Client: The target is bacterial methylglyoxal synthase: MKKTTRTMAAHKHVALVAHDNCKGELLRWVTENKEKLQRHFLYATGTTGHMLSKETGLAIKSMISGPMGGDQQLGALISEGKIDVLIFFWDPLNAVPHDPDVKALLRIASVWNIPVATNRASAKFLFSSSLMEQEVQIEIPDYQAYLAERT

The starting nanobody is: QVQLQESGGGLVQPGSSLRLSCAASGFTFSFFSMHWVRQAPGKGPEWVSSIHVDSGTINYATSVKGRFSISRDNPSKTLYLQMNSLRPEDSAVYYCAALGFVFSGDGVSLEVYRGQGTQVTVSS

Predicted structure:
């Protein structure tokens, strides 16, 4: 697939996603980093978004829950350049049926070349970077070229 | 089974208006970006317009900007193209296309679907 570039703005669009068993960990991380996160536009799946907003006071746009298509909605937004960073705390041992699809989301994030953190340590490294506060150019698939080749 | 069915084409005079429709089925319409592409005889395909899943991002080719308007109605799974001030150079087969991810048990794929097209002819 041909490549092009897009620019992440200095204020990032950050998706916050967790399997049910990891929501507490995500809440702790978000609470600890509330000041940094306030500078960004925050998105979450439905029940996670509601819980985080209630507990932290952060403005978070909620998506449809995972069983209702929230992970597919997130994947579409990533592919359209609307999400810059994915924080996805997933449970490798005990996923439940309505948990967001790990394989699909990680594959989409990799193809669209956005930073991903799947645990608190990775999120700590990511949010310590000065790049979180700067414009950043990233290489992405050329979506329009892909369409043109198939139409 | 995925289907995209264009309609609304026809033979019209320069300066006329036409509204194209594209009825979609067999996929989750609201999770796909939607596009119009046209192809005139003897030419390659030409991108016309796109509307993203959130309907907040709309783009037009320079040749149609200001004259054409794309819209989508997610509940009815229908894409539209309002074409005003039509010119002879707008004559083409107009195709509806969808681009998006399909999630499966084995992973995810990036899919492009295209309809059969509808003919638009603008002549005196």
């Amino acid at each position: 697939m041909k490549k092009t570039t897009r620019t992440m703005a200095a204020h990032k669009h950050v998706a916050l996603v967790a399997h049910d068993n990891c929501k507490g960990e995500l809440l702790r991380w978000v609470t600890e980093n509330k000041e940094k996160l306030q500078r960004h536009f925050l998105y979450a799946t439905g029940t996670t978004g509601h819980m985080l907003s209630k507990e932290t006071g952060l403005a978070i746009k909620s998506m449809i829950s995972g069983p209702m298509g929230g992970d597919q909605q997130l994947g579409a937004l990533i592919s359209e350049g609307k999400i810059d960073v994915l924080i996805f705390f997933w449970d490798p041992l005990n996923a439940v049926p309505h948990d967001p699809d790990v394989k699909a989301l990680l594959r989409i994030a990799s193809v669209w070349n956005i930073p991903v953190a799947t645990n608190r340590a990775s999120a700590k490294f990511l949010f310590s970077s000065s790049l979180m506060e700067q414009e950043v150019q990233i290489e992405i698939p050329d979506y329009q070229a892909y369409l043109a080749e198939r139409t | 089974q995925v289907q995209l069915q264009e309609s609304g084409g026809g033979l019209v005079q320069p300066g006329s208006s036409l509204r194209l429709s594209c009825a979609a089925s067999g996929f989750t319409f609201s999770f796909f970006s939607m596009h119009w592409v046209r192809q005139a005889p003897g030419k390659g395909p030409e991108w016309v317009s796109s509307i993203h899943v959130d309907s907040g991002t709309i783009n037009y080719a320079t040749s149609v900007k200001g004259r054409f308007s794309i819209s989508r109605d997610n509940p009815s799974k229908t894409l539209y193209l309002q074409m005003n001030s039509l010119r002879p150079e707008d004559s083409a087969v107009y195709y509806c296309a969808a681009l998006g991810f399909v999630f499966s048990g084995d992973g995810v794929s990036l899919e492009v679907y295209r309809g059969q097209g509808t003919q638009v002819t603008v002549s005196s």

Where do they meet?

Consultant: At a mostly helical site. The binder's CDR1 and CDR2 lie along the target from about Q72 to K82, while CDR3 covers a hydrophobic patch around A104, I108 and W112 and reaches Y143 and Y146. The framework meets target Q144 and T151. Numbering is sequential along each chain, with no antibody scheme. All structures and outcomes here are computed, by comparing predicted interfaces, rather than measured.

Client: What do A97V and L99F do together?

Consultant: This mutant scores far below the start. In CDR3, A97 only grazes target L147 and T151, while L99 rests against target Y143 and Y146. The mutant cannot be placed reliably. Both substitutions add bulk, so crowding is plausible, but neither can be blamed alone.

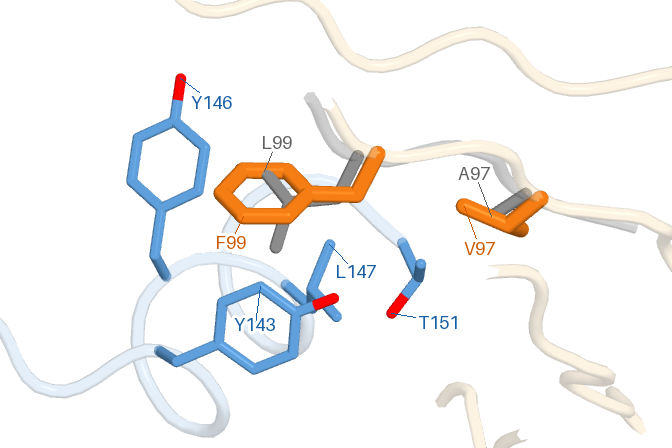
A97V and L99F near target Y143, Y146, L147 and T151, with old side chains gray, new ones orange and target residues blue. Here and below, any dashes link polar atoms that lie close in one sampled model; only those that persist from model to model count as bonds in the text.

Client: And V112I?

Consultant: Predicted binding is weaker than for the start. Binder V112, in CDR3, sits against target Y146 and R150. Isoleucine adds just one carbon, which suggests a snug space, though there is no dependable pose to confirm it.

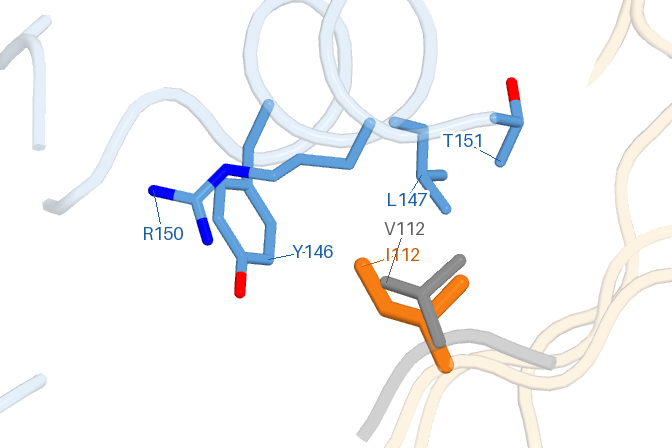
V112I beside target Y146, L147, R150 and T151.

Client: What about V53N with V108Y?

Consultant: The pair is predicted to destabilize the complex greatly. V53 in CDR2 touches target A76 and E80, with a backbone hydrogen bond to E80. V108 in CDR3 lies on target A104, R107 and I108. The new contacts are uncertain; polarity at 53, a large ring at 108, or both may spoil the packing.

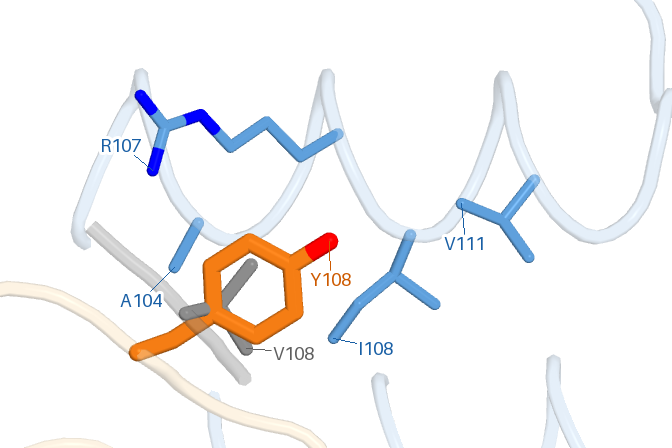
V108Y with target A104, R107, I108 and V111.

Client: How does F101M fare?

Consultant: It scores level with the start, which remains the current lead. In CDR3, F101 contacts target S79, I108 and W112, and methionine keeps the two hydrophobic partners. Elsewhere, binder D106 gains a salt bridge to target K103, while binder F103 and V108 lose some packing. A flexible nonpolar chain seems an adequate stand-in for the ring.

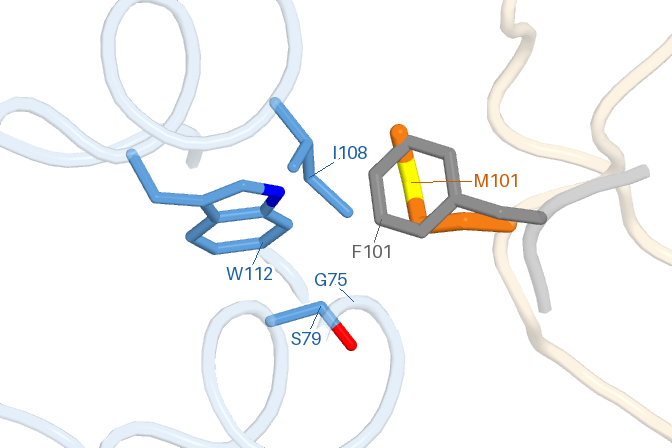
F101M among target G75, S79, I108 and W112.

Client: And S33K plus F103T?

Consultant: Predicted binding is much weaker. S33 in CDR1 merely brushes target E80 and Y143, whereas F103 in CDR3 nestles against target D71, Q72, A104 and I108. No trustworthy pose emerges. Threonine probably cannot fill the ring's space, but the lysine may also contribute.

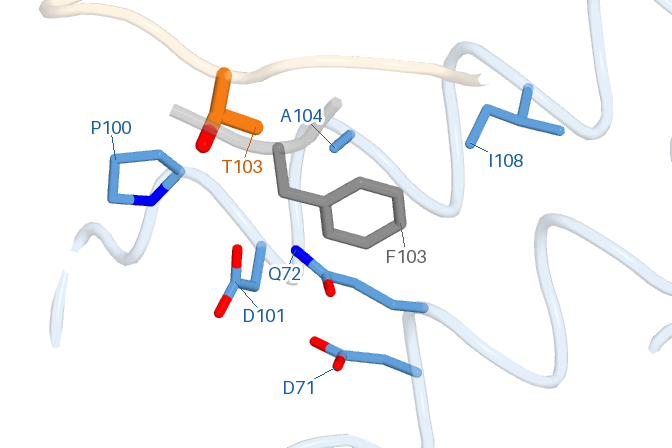
F103T near target D71, Q72, A104 and I108.

Client: What does F103H do by itself?

Consultant: It scores below the current lead. Histidine keeps a ring but is smaller and more polar, which likely suits target A104 and I108 less well. That is an inference, since this mutant's placement is uncertain.

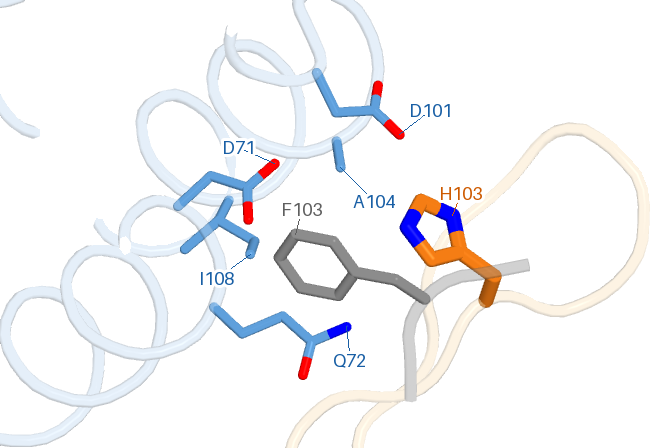
F103H laid onto the earlier design's pose, with target D71, Q72, D101, A104 and I108.

Client: What happens with T57N?

Consultant: It is predicted to destabilize the complex. T57 in CDR2 hydrogen-bonds to target K82. Asparagine can accept such a bond too, but its shape differs, and without a reliable pose the cause stays open.

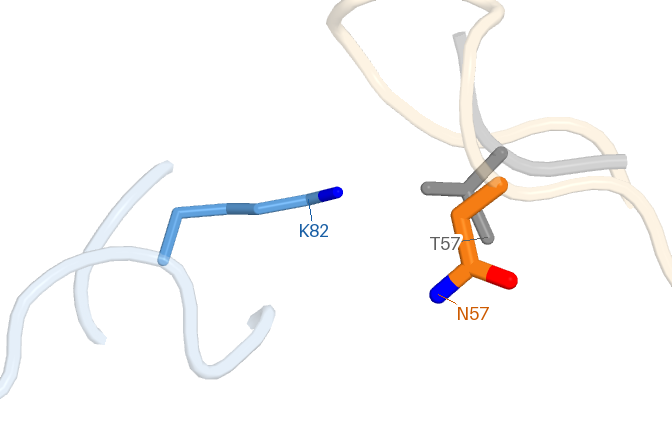
T57N beside target K82.

Client: And F103L with L110V?

Consultant: Predicted binding is weaker, and the new contacts are unresolved. Binder L110, in CDR3, leans on target Y146 and makes a backbone hydrogen bond to it. Valine shortens that side chain, while leucine at 103 stays hydrophobic but lacks the flat ring. Either could loosen the fit.

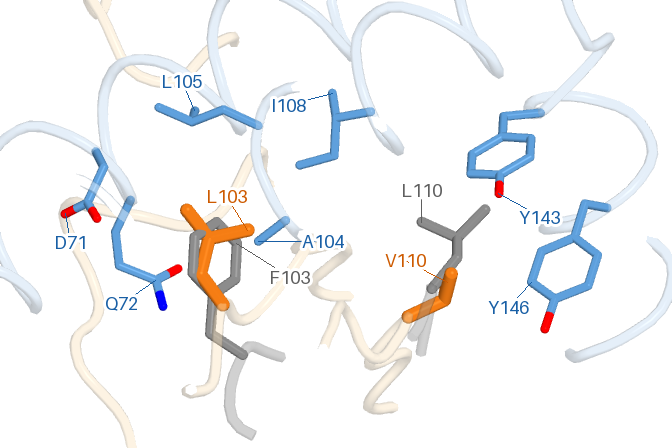
F103L and L110V with target D71, Q72, A104, I108, Y143 and Y146.

Client: How about S33M with F101W?

Consultant: Predicted binding is essentially unchanged, so neither is kept. M33 now presses on target E80 and Y143. W101 contacts target G75, I108 and V111 and hydrogen-bonds to S79 and, through its backbone, Q72. However, it leaves target W112, binder F103 and V108 lose target I108, and binder T57 loses its bond to K82. The gains and losses may cancel.

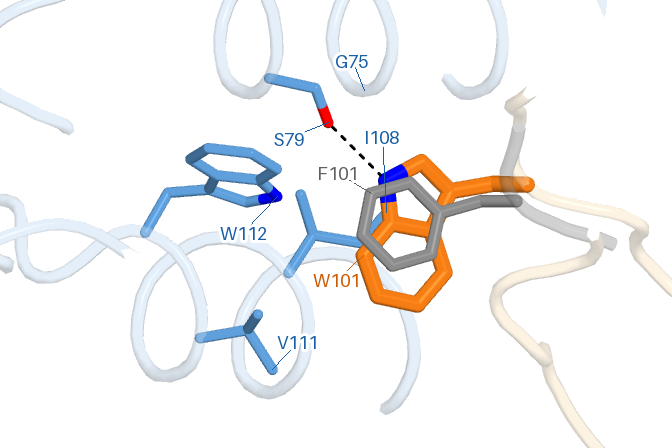
F101W among target G75, S79, I108, V111 and W112.

Client: What does F31V do?

Consultant: It scores above the start and becomes the current lead. F31 in CDR1 covers target G69, Q72 and Q73, while valine keeps only Q72. The contacts don't explain the gain; perhaps a large ring fits awkwardly on this polar stretch.

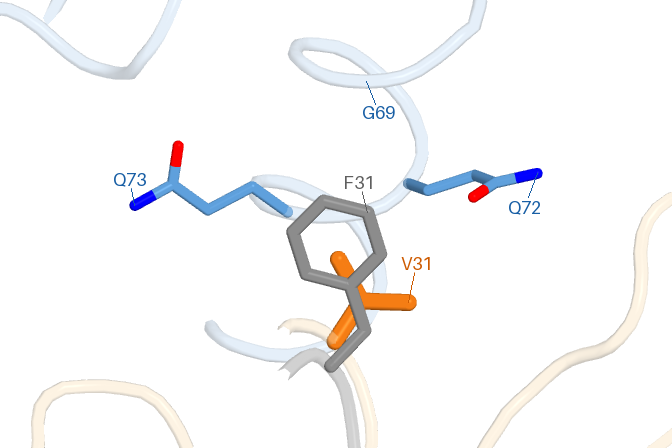
F31V near target G69, Q72 and Q73.

Client: And D106E on that background?

Consultant: It ties with the current lead and is not carried forward. Either acid at this CDR3 position only skims target R107, so the extra length apparently matters little.

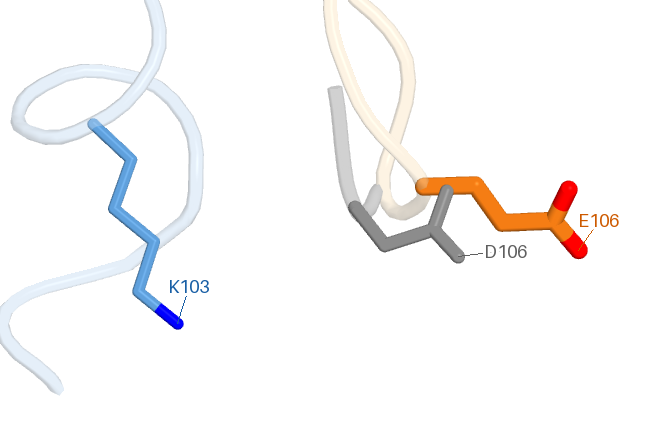
D106E with target K103.

Client: What about V53I?

Consultant: Predicted binding is much stronger, making this mutant the current lead. Isoleucine keeps target A76 and E80 and also reaches L77. It makes the backbone hydrogen bond to E80 seen in the start but absent from the F31V mutant. Next door, binder D54 trades its salt bridge with target K82 for a hydrogen bond to Q73. The added carbon probably fills hydrophobic space on the helix.

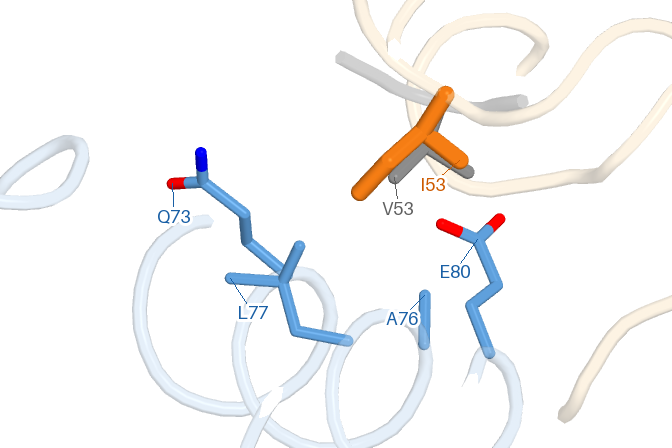
V53I beside target Q73, A76, L77 and E80.

Client: How do G56D and F101Y fare together?

Consultant: They are predicted to stabilize the complex, and both join F31V and V53I in the current lead. G56 in CDR2 hardly reaches target K82, whereas aspartate forms a salt bridge with it. Y101 keeps target S79 and I108, loses G75, and hydrogen-bonds to W112 instead of packing against it. Binder D54 and T57 lose their hydrogen bonds to target Q73 and K82. The new polar pairings may outweigh those losses, but the credit cannot be divided.

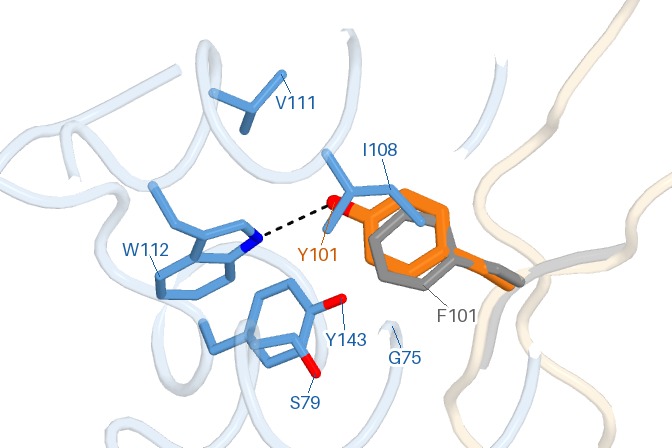
F101Y among target G75, S79, I108, V111, W112 and Y143.

Client: And S33A with V108A?

Consultant: There is no appreciable predicted change, so the current lead stands. Binder residue 33 stays at the fringe of target E80. A108 still touches target A104 and I108, and replaces packing on R107 with a backbone hydrogen bond. Both positions seem to tolerate a small side chain.

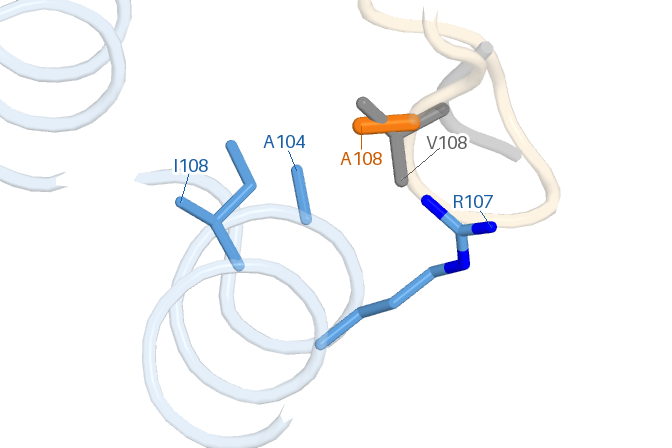
V108A with target A104, R107 and I108.

Client: What about H52G with Y101F?

Consultant: This mutant scores below the current lead. H52 in CDR2 lies against target E80 and hydrogen-bonds to K82, and glycine gives up nearly all of that. F101 returns to packing on target G75 and W112, without the hydroxyl's bond. Binder D56 also loses its salt bridge to K82, although T57 regains its hydrogen bond there. Either substitution could account for the drop.

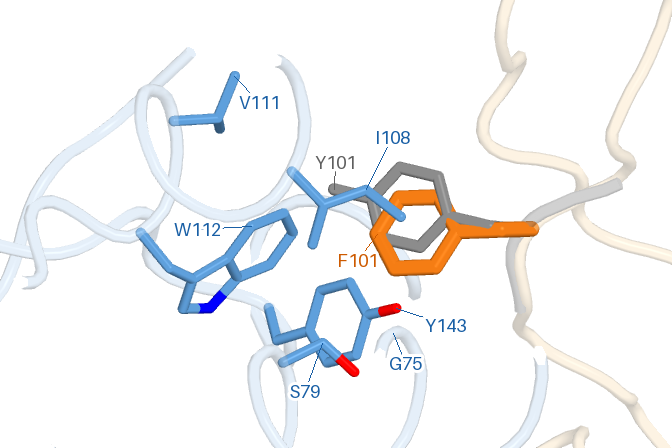
Y101F near target G75, S79, I108 and W112.

Client: And Y101N?

Consultant: Predicted binding is far weaker. Asparagine hydrogen-bonds to target S79 and the backbone of G75 and still touches I108, but loses W112. Further away, binder P45 and L110 lose contact with target T151 and Y143, respectively. Since methionine, phenylalanine, tryptophan and tyrosine all appear tolerated here, the position probably needs nonpolar bulk that extra hydrogen bonds cannot replace.

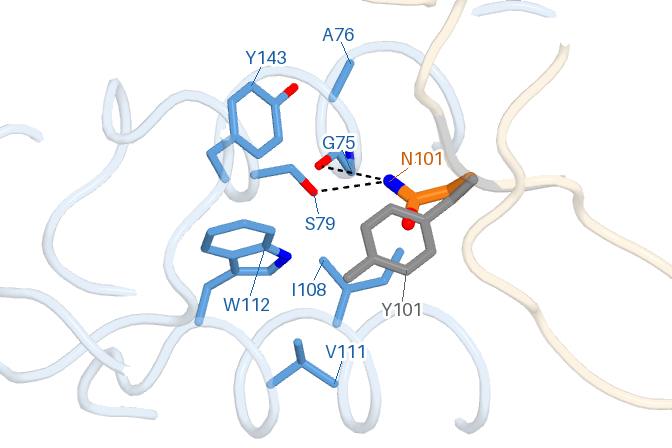
Y101N among target G75, S79, I108 and W112.

Client: Which design ranks highest overall?

Consultant: The one carrying F31V, V53I, G56D and F101Y. It scores far above the start, and its interface is predicted with confidence.

Its sequence is: QVQLQESGGGLVQPGSSLRLSCAASGFTFSVFSMHWVRQAPGKGPEWVSSIHIDSDTINYATSVKGRFSISRDNPSKTLYLQMNSLRPEDSAVYYCAALGYVFSGDGVSLEVYRGQGTQVTVSS

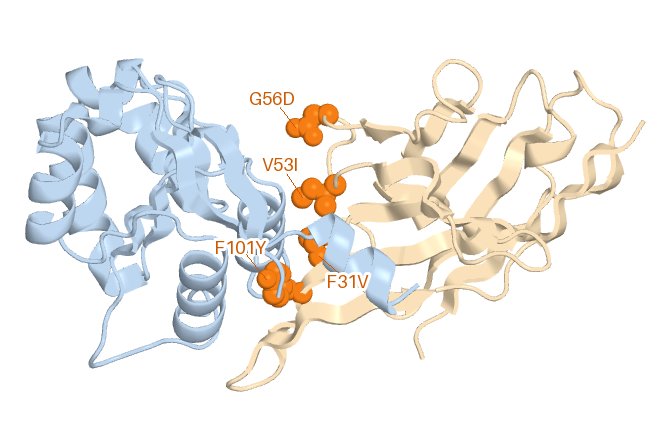
The whole final complex, with the target pale blue, the binder pale orange and the side chains that differ from the start as orange spheres.

Client: So what does this target want from a binder?

Consultant: The predictions favor closely fitted hydrophobic side chains on its helices, with polar partners alongside. In CDR2, that means isoleucine at 53 against target A76, L77 and E80, the clearest single gain. Histidine at 52 and aspartate at 56 engage target K82 in the top design, though their support comes only from paired substitutions. In CDR1, valine is favored over phenylalanine at 31.

In CDR3, they favor a large side chain at 101 against target I108 and W112, with tyrosine in the top design, and phenylalanine at 103 against target A104 and I108. Binder 108 can be valine or alanine, while binder L99, L110 and V112 cover target Y146 and are best left as they are.

They disfavor a small polar residue at 101, histidine at 103, asparagine at 57 and isoleucine at 112. With less certainty, because those substitutions come in pairs, they also argue against threonine or leucine at 103, polarity at 53, and extra bulk at 97, 99 or 108.